The binder, a nanobody (VHH) of 116 residues, covered a surface of the archaeal protein translation factor SUI1 homolog formed by helical segments, adjoining loops and a small piece of strand. This surface mixed hydrophobic, polar and charged side chains. All structures and binding effects described here were computed, and none was measured experimentally.

Target sequence: MSVEILDSILKGVFKEQQVIKIRVEKRKGHRDVTIITGFDTKDPELRKIVSELKSKLACGGTIKDDHVELQGDHRHKVKEFLIAKGFSESNILVE

Starting binder sequence: EVQLQASGGGLVQAGGSLRLSCAASRSIPNIKREGWYRQAPGKQRELVASITSDGSTNYPDSVKGRFAISRDNAENTVYLQMNSLKPEDTAVYYCNTKPGFAKPFWGQGTQVTVSS

The predicted pose of the binder on its target:
């Protein structure tokens, strides 16, 4: 194994990739909001996907400039939805 | 984790050719477009080639006629053929792949150095 190949592998393990991150933020009144980053919020297809999410999860939500918000803690259901859409589990981070 | 591996860079004399490769570690679903960008020291990153899912290509005037982007779906690999290289083409070259509604995946850069 050449040094160049090994170096590339080590850097690639933690190399920044476009990762979908799903976290929860606590808001006023003990309400949870699911925050999803990594979507292209300028892509018109995102509106359709978010509408589908809101329908499946029976929750409110909105697309902000750099993230998507869904009312409630839906972290794991969102992850499963994305896997069903063809995203690799390794590209989805639940925090 | 999907990783894009850019390779094929190196040192070449002016007038020469290089072929860059951008291979995905696994299949990326719903690819909308793929592209090559370059960044020289002290300059902003600029697009040098793009290809959409329908095969349409786009190039800036600075490389049109000299660079060609192509895709091999069987190998999950995108290529950039660079011909008639000039010292001004010296830069770090990056590839990206935009899946559907997600932000693009970027590869790590590969250095291209064109000597006079």
């Amino acid at each position: 194994m050449s040094v160049e190949i090994l170096d590339s592998i080590l850097k690639g393990v933690f190399k920044e990739q476009q990762v979908i991150k799903i976290r929860v933020e606590k808001r006023k009144g003990h309400r949870d909001v699911t925050i999803i980053t990594g979507f292209d919020t300028k892509d018109p297809e995102l509106r359709k996907i978010v509408s589908e999410l809101k329908s499946k999860l029976a929750c409110g939500g909105t697309i902000k400039d750099d993230h998507v918000e869904l009312q409630g803690d839906h972290r794991h259901k969102v992850k499963e939805f994305l896997i069903a859409k063809g995203f690799s589990e390794s590209n989805i981070l639940v925090e | 984790e999907v990783q894009l591996q850019a390779s094929g860079g190196g040192l070449v004399q002016a007038g020469g050719s290089l072929r860059l490769s951008c291979a995905a570690s696994r299949s990326i679903p719903n690819i909308k477009r793929e592209g090559w960008y370059r960044q020289a020291p002290g300059k902003q990153r600029e697009l040098v080639a793009s290809i959409t899912s329908d095969g349409s290509t786009n190039y800036p005037d600075s490389v049109k006629g000299r660079f060609a982007i192509s895709r091999d779906n069987a190998e999950n690999t995108v290529y950039l053929q660079m011909n008639s290289l000039k010292p001004e083409d010296t830069a770090v070259y990056y590839c990206n792949t935009k899946p559907g509604f997600a932000k693009p995946f970027w590869g790590q850069g590969t250095q291209v150095t064109v000597s006079s």

Residues were numbered sequentially along each chain, without an antibody numbering scheme. Each step modified the working design, meaning the best one up to that point, and was compared with it.

## Step 1: F105W

Predicted affinity for the F105W variant went up. The starting binder could not be placed reliably on the target, whereas with this CDR3 substitution W105 lay against target Q18 and N91. The broad indole ring probably offered these amide side chains more surface to rest on. F105W entered the working design.

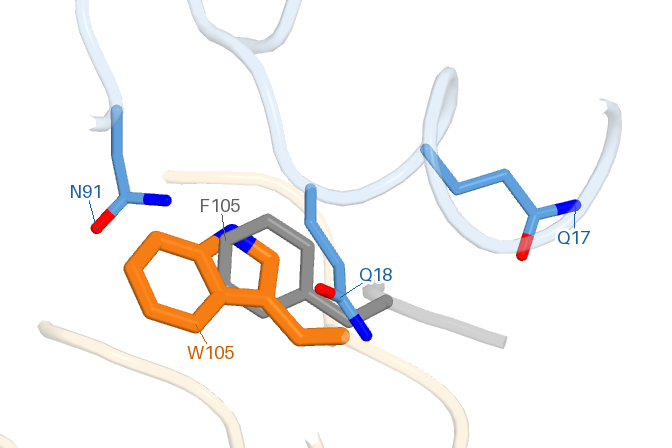
F105W beside target Q17, Q18 and N91, with the old side chain in gray, the new one in orange and target residues in blue. Here and below, any dashes link polar atoms that lie close in one sampled model; the text goes by what most predictions agree on, which may be fewer bonds.

## Step 2: G100E

In short, G100E likely made binding much worse. G100, in CDR3, had only grazed target D43 and E45, and the variant had no dependable placement. A carboxylate near two acidic residues may have been repelled.

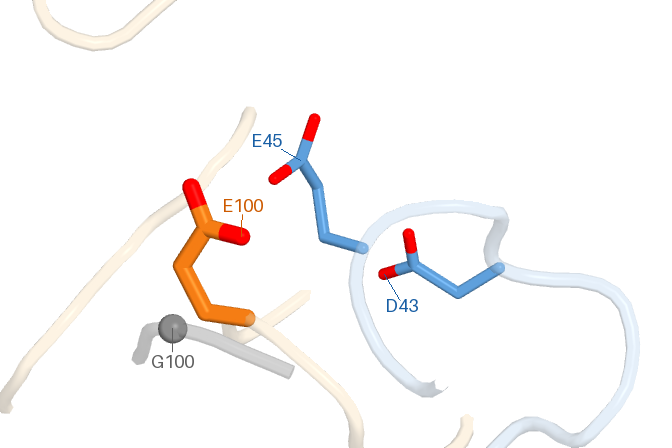
G100E with target D43 and E45.

## Step 3: G100N

Swapping in G100N left a weaker predicted binder. N100 settled against target E45, binder F101 gained a backbone hydrogen bond to D43, and binder K103 met D40. However, F101 lost target L82 and W105 lost N91, so the added polar contacts may have come at the expense of packing nearby.

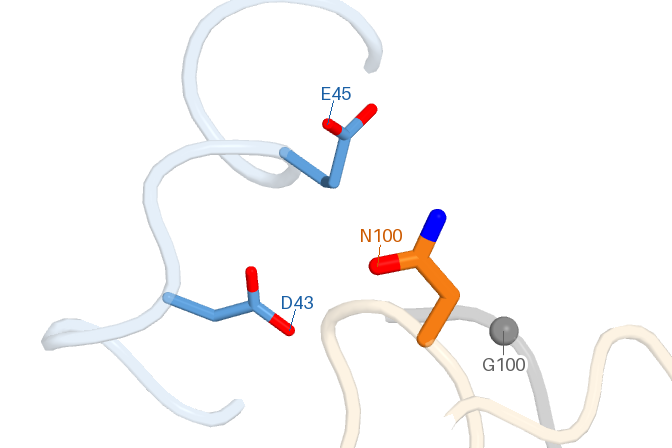
G100N with target D43 and E45.

## Step 4: F101H

The F101H variant, set against the working design, was modelled as a far weaker binder. F101, in CDR3, had nestled among target F39, L46, I49, L82 and F87 while forming a backbone-to-backbone hydrogen bond with D40. Histidine yielded no convincing complex, suggesting that a smaller, polar ring suited this hydrophobic pocket poorly.

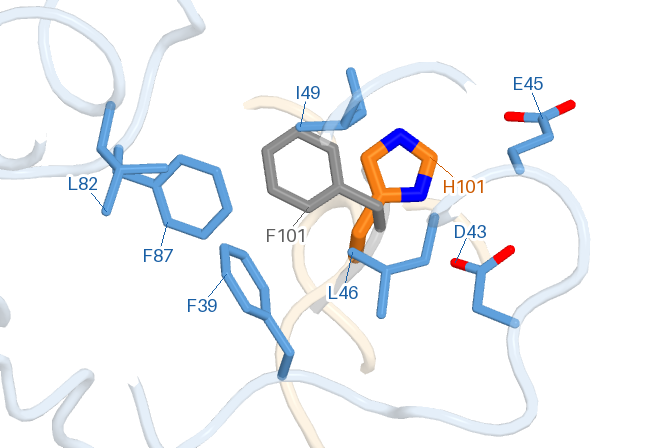
F101H with target F39, D43, E45, L46, I49, L82 and F87.

## Step 5: F101K

With F101K applied, binding was presumably much reduced, and the binder's placement again became uncertain. Lysine would have replaced the ring in that pocket with a flexible, charged chain that is costly to bury. F101 was retained.

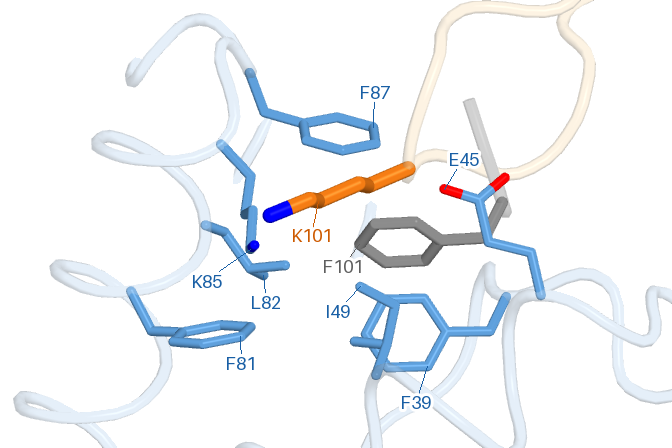
F101K, with the variant laid onto the earlier design's pose, near target F39, E45, I49, F81, L82, K85 and F87.

## Step 6: W105Y

The takeaway for W105Y was that predicted binding deteriorated. Y105 kept target Q18 but lost N91, and binder K103 lost target F39. New hydrogen bonds from binder N30 to E45 and from the F101 backbone to D43 apparently did not compensate for the smaller ring.

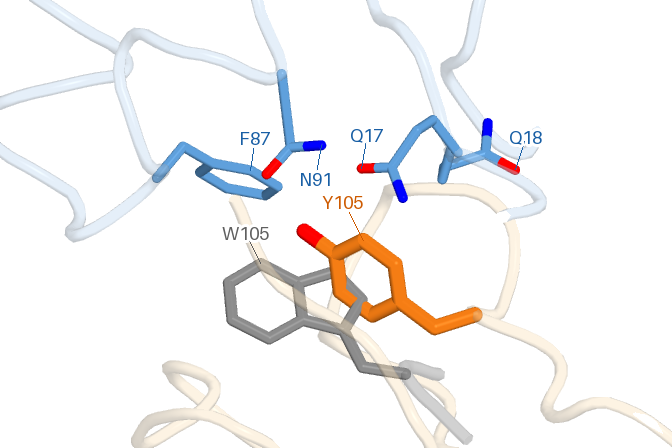
W105Y with target Q17, Q18, F87 and N91.

## Step 7: A102H

Predicted affinity rose for the A102H variant. In CDR3, A102 had touched only target F87, whereas H102 hydrogen-bonded to the backbones of Q18 and G38 and lay against Q18 and I20. Binder W105 also gained contact with Q17. Histidine can both fill space and pair with exposed backbone groups, which plausibly helped in this design. A102H was carried forward.

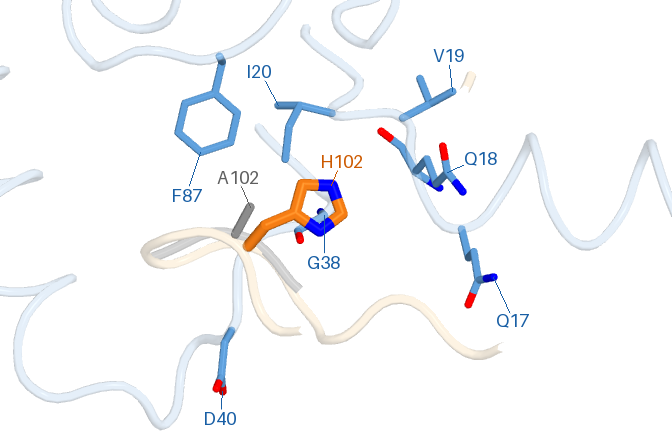
A102H with target Q17, Q18, V19, I20, G38, D40 and F87.

## Step 8: F101Y

For F101Y, the short version was likely far worse binding. Y101 kept target F39, I49, F87 and the D40 backbone bond, but traded D43 and L46 for E45. Neighbouring H102 lost its packing with Q18 and its bond to G38. The pocket seemed unable to take an extra hydroxyl without disturbing the loop.

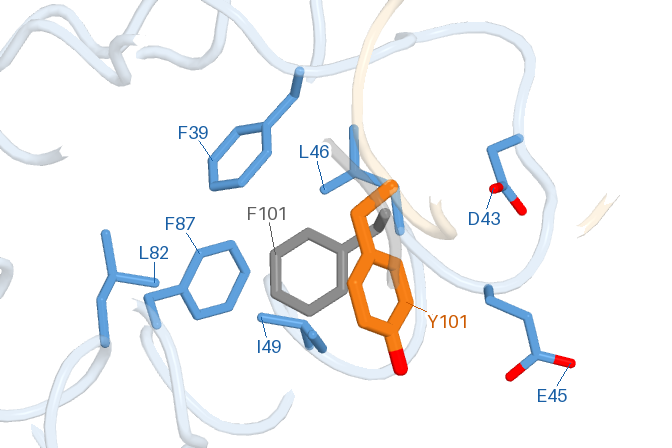
F101Y with target F39, D43, E45, L46, I49, L82 and F87.

## Step 9: W105F

Swapping in W105F, a return to the starting residue, was predicted to leave a much weaker binder. W105 had spanned target Q17 and Q18, but F105 reached only Q18, and H102 lost its bond to the G38 backbone. As with tyrosine, a single ring appeared too small for the site.

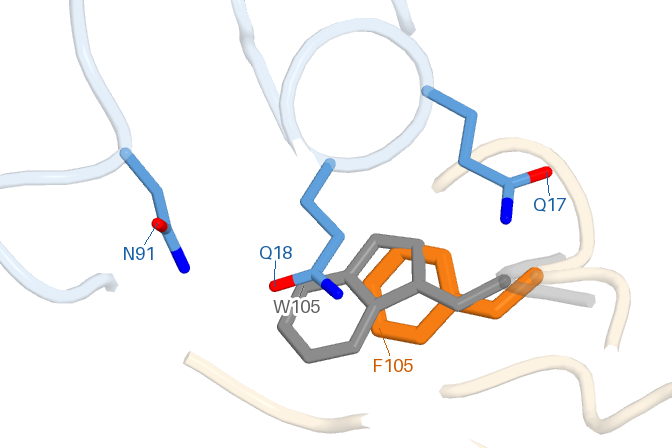
W105F with target Q17, Q18 and N91.

## Step 10: G100I

Set against the working design, the G100I variant was a weaker binder in the prediction. Glycine had brushed target D43, and isoleucine made only glancing contact with D43 and E45, although binder F101 gained a backbone hydrogen bond to D43. The contacts did not explain the decline; a β-branched side chain may have restricted the loop while burying little.

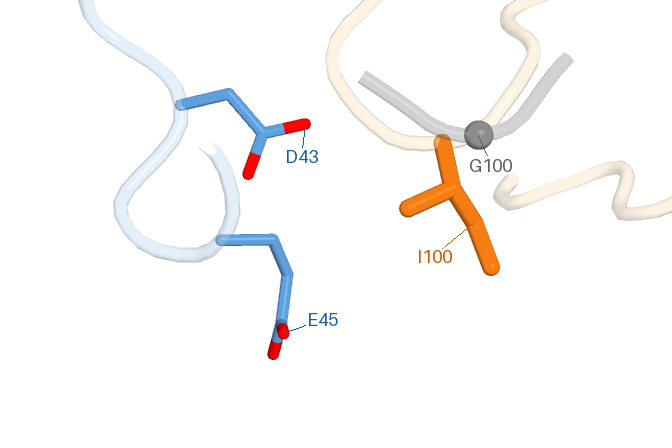
G100I with target D43 and E45.

## Step 11: K32N

With K32N applied, binding was presumably maintained. K32, in CDR1, had formed a salt bridge with target D43, which N32 scarcely reached. That ion pair therefore seemed dispensable, perhaps because solvent competed for it. With no clear gain, K32 stayed.

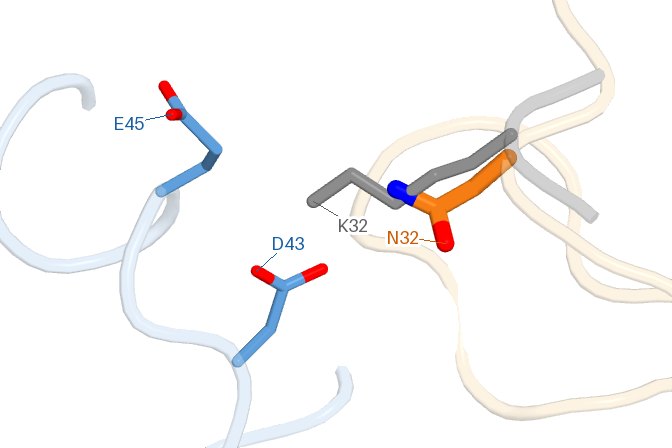
K32N with target D43 and E45.

## Step 12: H102W

The takeaway for H102W was that predicted binding held roughly steady. W102 gave up the hydrogen bonds to the target Q18 and G38 backbones but covered Q18, V19, I20, F87 and N91. Broader packing may have offset the lost bonds. The working design kept H102.

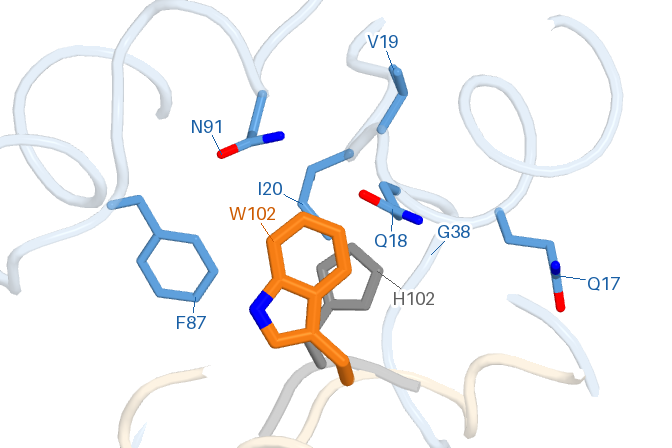
H102W with target Q17, Q18, V19, I20, G38, F87 and N91.

## Step 13: P104E/W105L

Predicted affinity for the P104E/W105L variant fell sharply. In CDR3, P104 had skimmed target Q17 and W105 had rested against Q17 and Q18, but the variant could not be positioned with confidence. Loss of proline's rigidity, the added charge or removal of the indole could each have contributed.

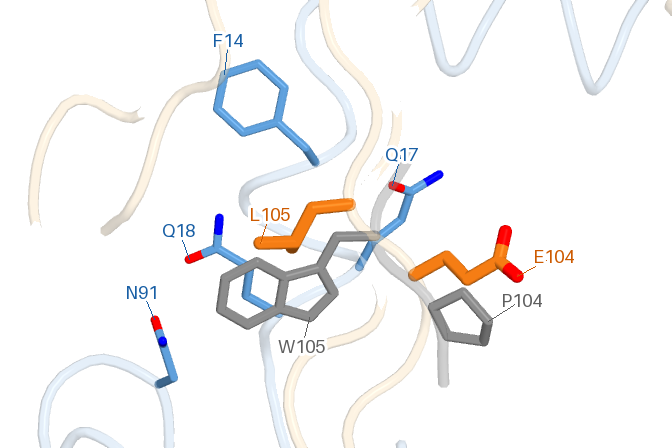
P104E/W105L with target F14, Q17, Q18 and N91.

## Step 14: F101Y/W105L

In brief, F101Y/W105L likely bound far worse. The substitutions altered both the ring in the target's hydrophobic pocket and the one against Q17 and Q18, and no reliable arrangement emerged. F101Y alone had already been strongly unfavorable, so the share due to leucine remained unknown.

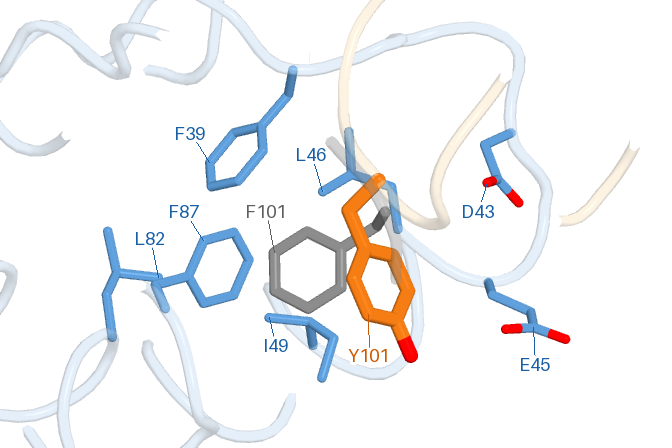
The F101Y substitution with target F39, D43, E45, L46, I49, L82 and F87.

## Step 15: P99V/G100M

Swapping in P99V/G100M produced a much stronger predicted binder. Neither proline nor valine at CDR3 position 99 made persistent target contact. Where G100 had grazed target D43, M100 lay against G86 and F87, and binder N30 gained a hydrogen bond to the G86 backbone.

Flexible, unbranched methionine may have reached a nonpolar patch that the earlier replacements missed, while removing proline may have let the loop adjust. Neither substitution was tested alone, so the gain belonged to the pair, and both were carried forward.

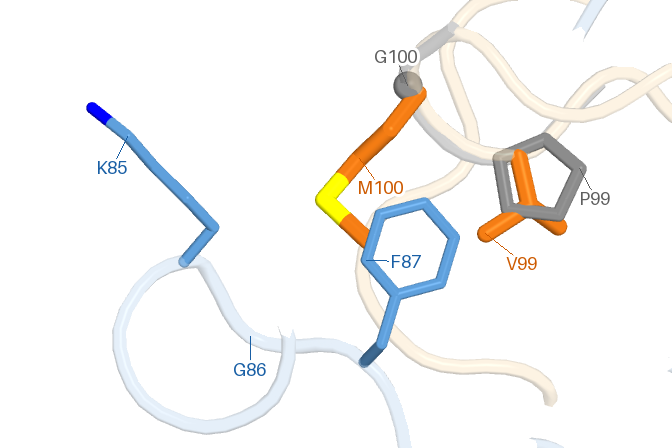
P99V/G100M with target K85, G86 and F87.

## Step 16: H102A

The H102A variant was predicted to be about equivalent to the working design. A102 kept target F87 but lost the packing with Q18 and I20 and the bonds to the Q18 and G38 backbones. The contacts did not explain this tolerance, although histidine may have mattered less once V99 and M100 were present. H102 was retained.

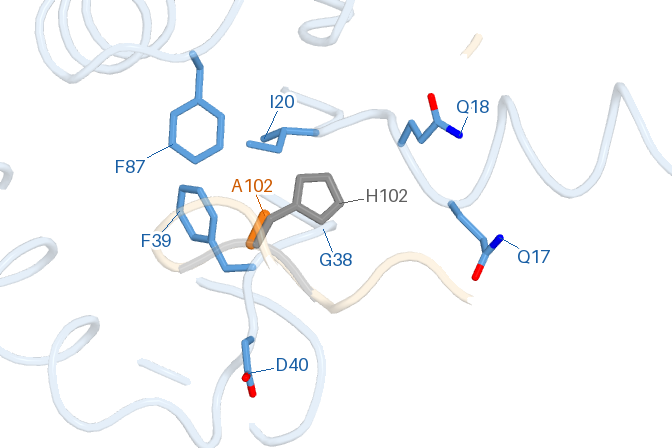
H102A with target Q17, Q18, I20, G38, F39, D40 and F87.

## The final design and the target's preferences

The best design overall carried P99V/G100M/A102H/F105W. It was predicted to bind far better than the starting design, with a confidently modelled interface.

Final binder sequence: EVQLQASGGGLVQAGGSLRLSCAASRSIPNIKREGWYRQAPGKQRELVASITSDGSTNYPDSVKGRFAISRDNAENTVYLQMNSLKPEDTAVYYCNTKVMFHKPWWGQGTQVTVSS

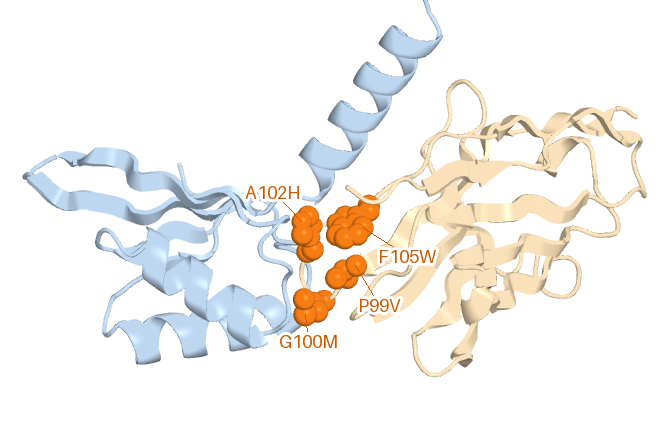
The final complex, with the target in pale blue, the binder in pale orange and side chains differing from the start as orange spheres.

CDR3 formed the core of the interface. Besides the positions varied, binder K98 made salt bridges with target D40 and D43, and the K103 backbone bonded to that of G38. Framework residues E1, V2, Q3, W106 and Q108 lined the helical target stretch from L10 to Q18. None of these contacts was probed by substitution.

Above all, the predictions favored two aromatic anchors: phenylalanine at binder position 101, in the pocket of target F39, L46, I49, L82 and F87, and tryptophan at 105, against Q17 and Q18. They also favored methionine at 100, against G86 and F87, paired with valine at 99. Position 102 was more permissive: histidine helped when introduced, but tryptophan and, later, alanine did about as well. The K32 salt bridge appeared optional. The predictions argued against polar, charged or hydroxyl-bearing side chains at 101, smaller rings at 105, and asparagine, isoleucine or especially glutamate at 100, at least next to P99.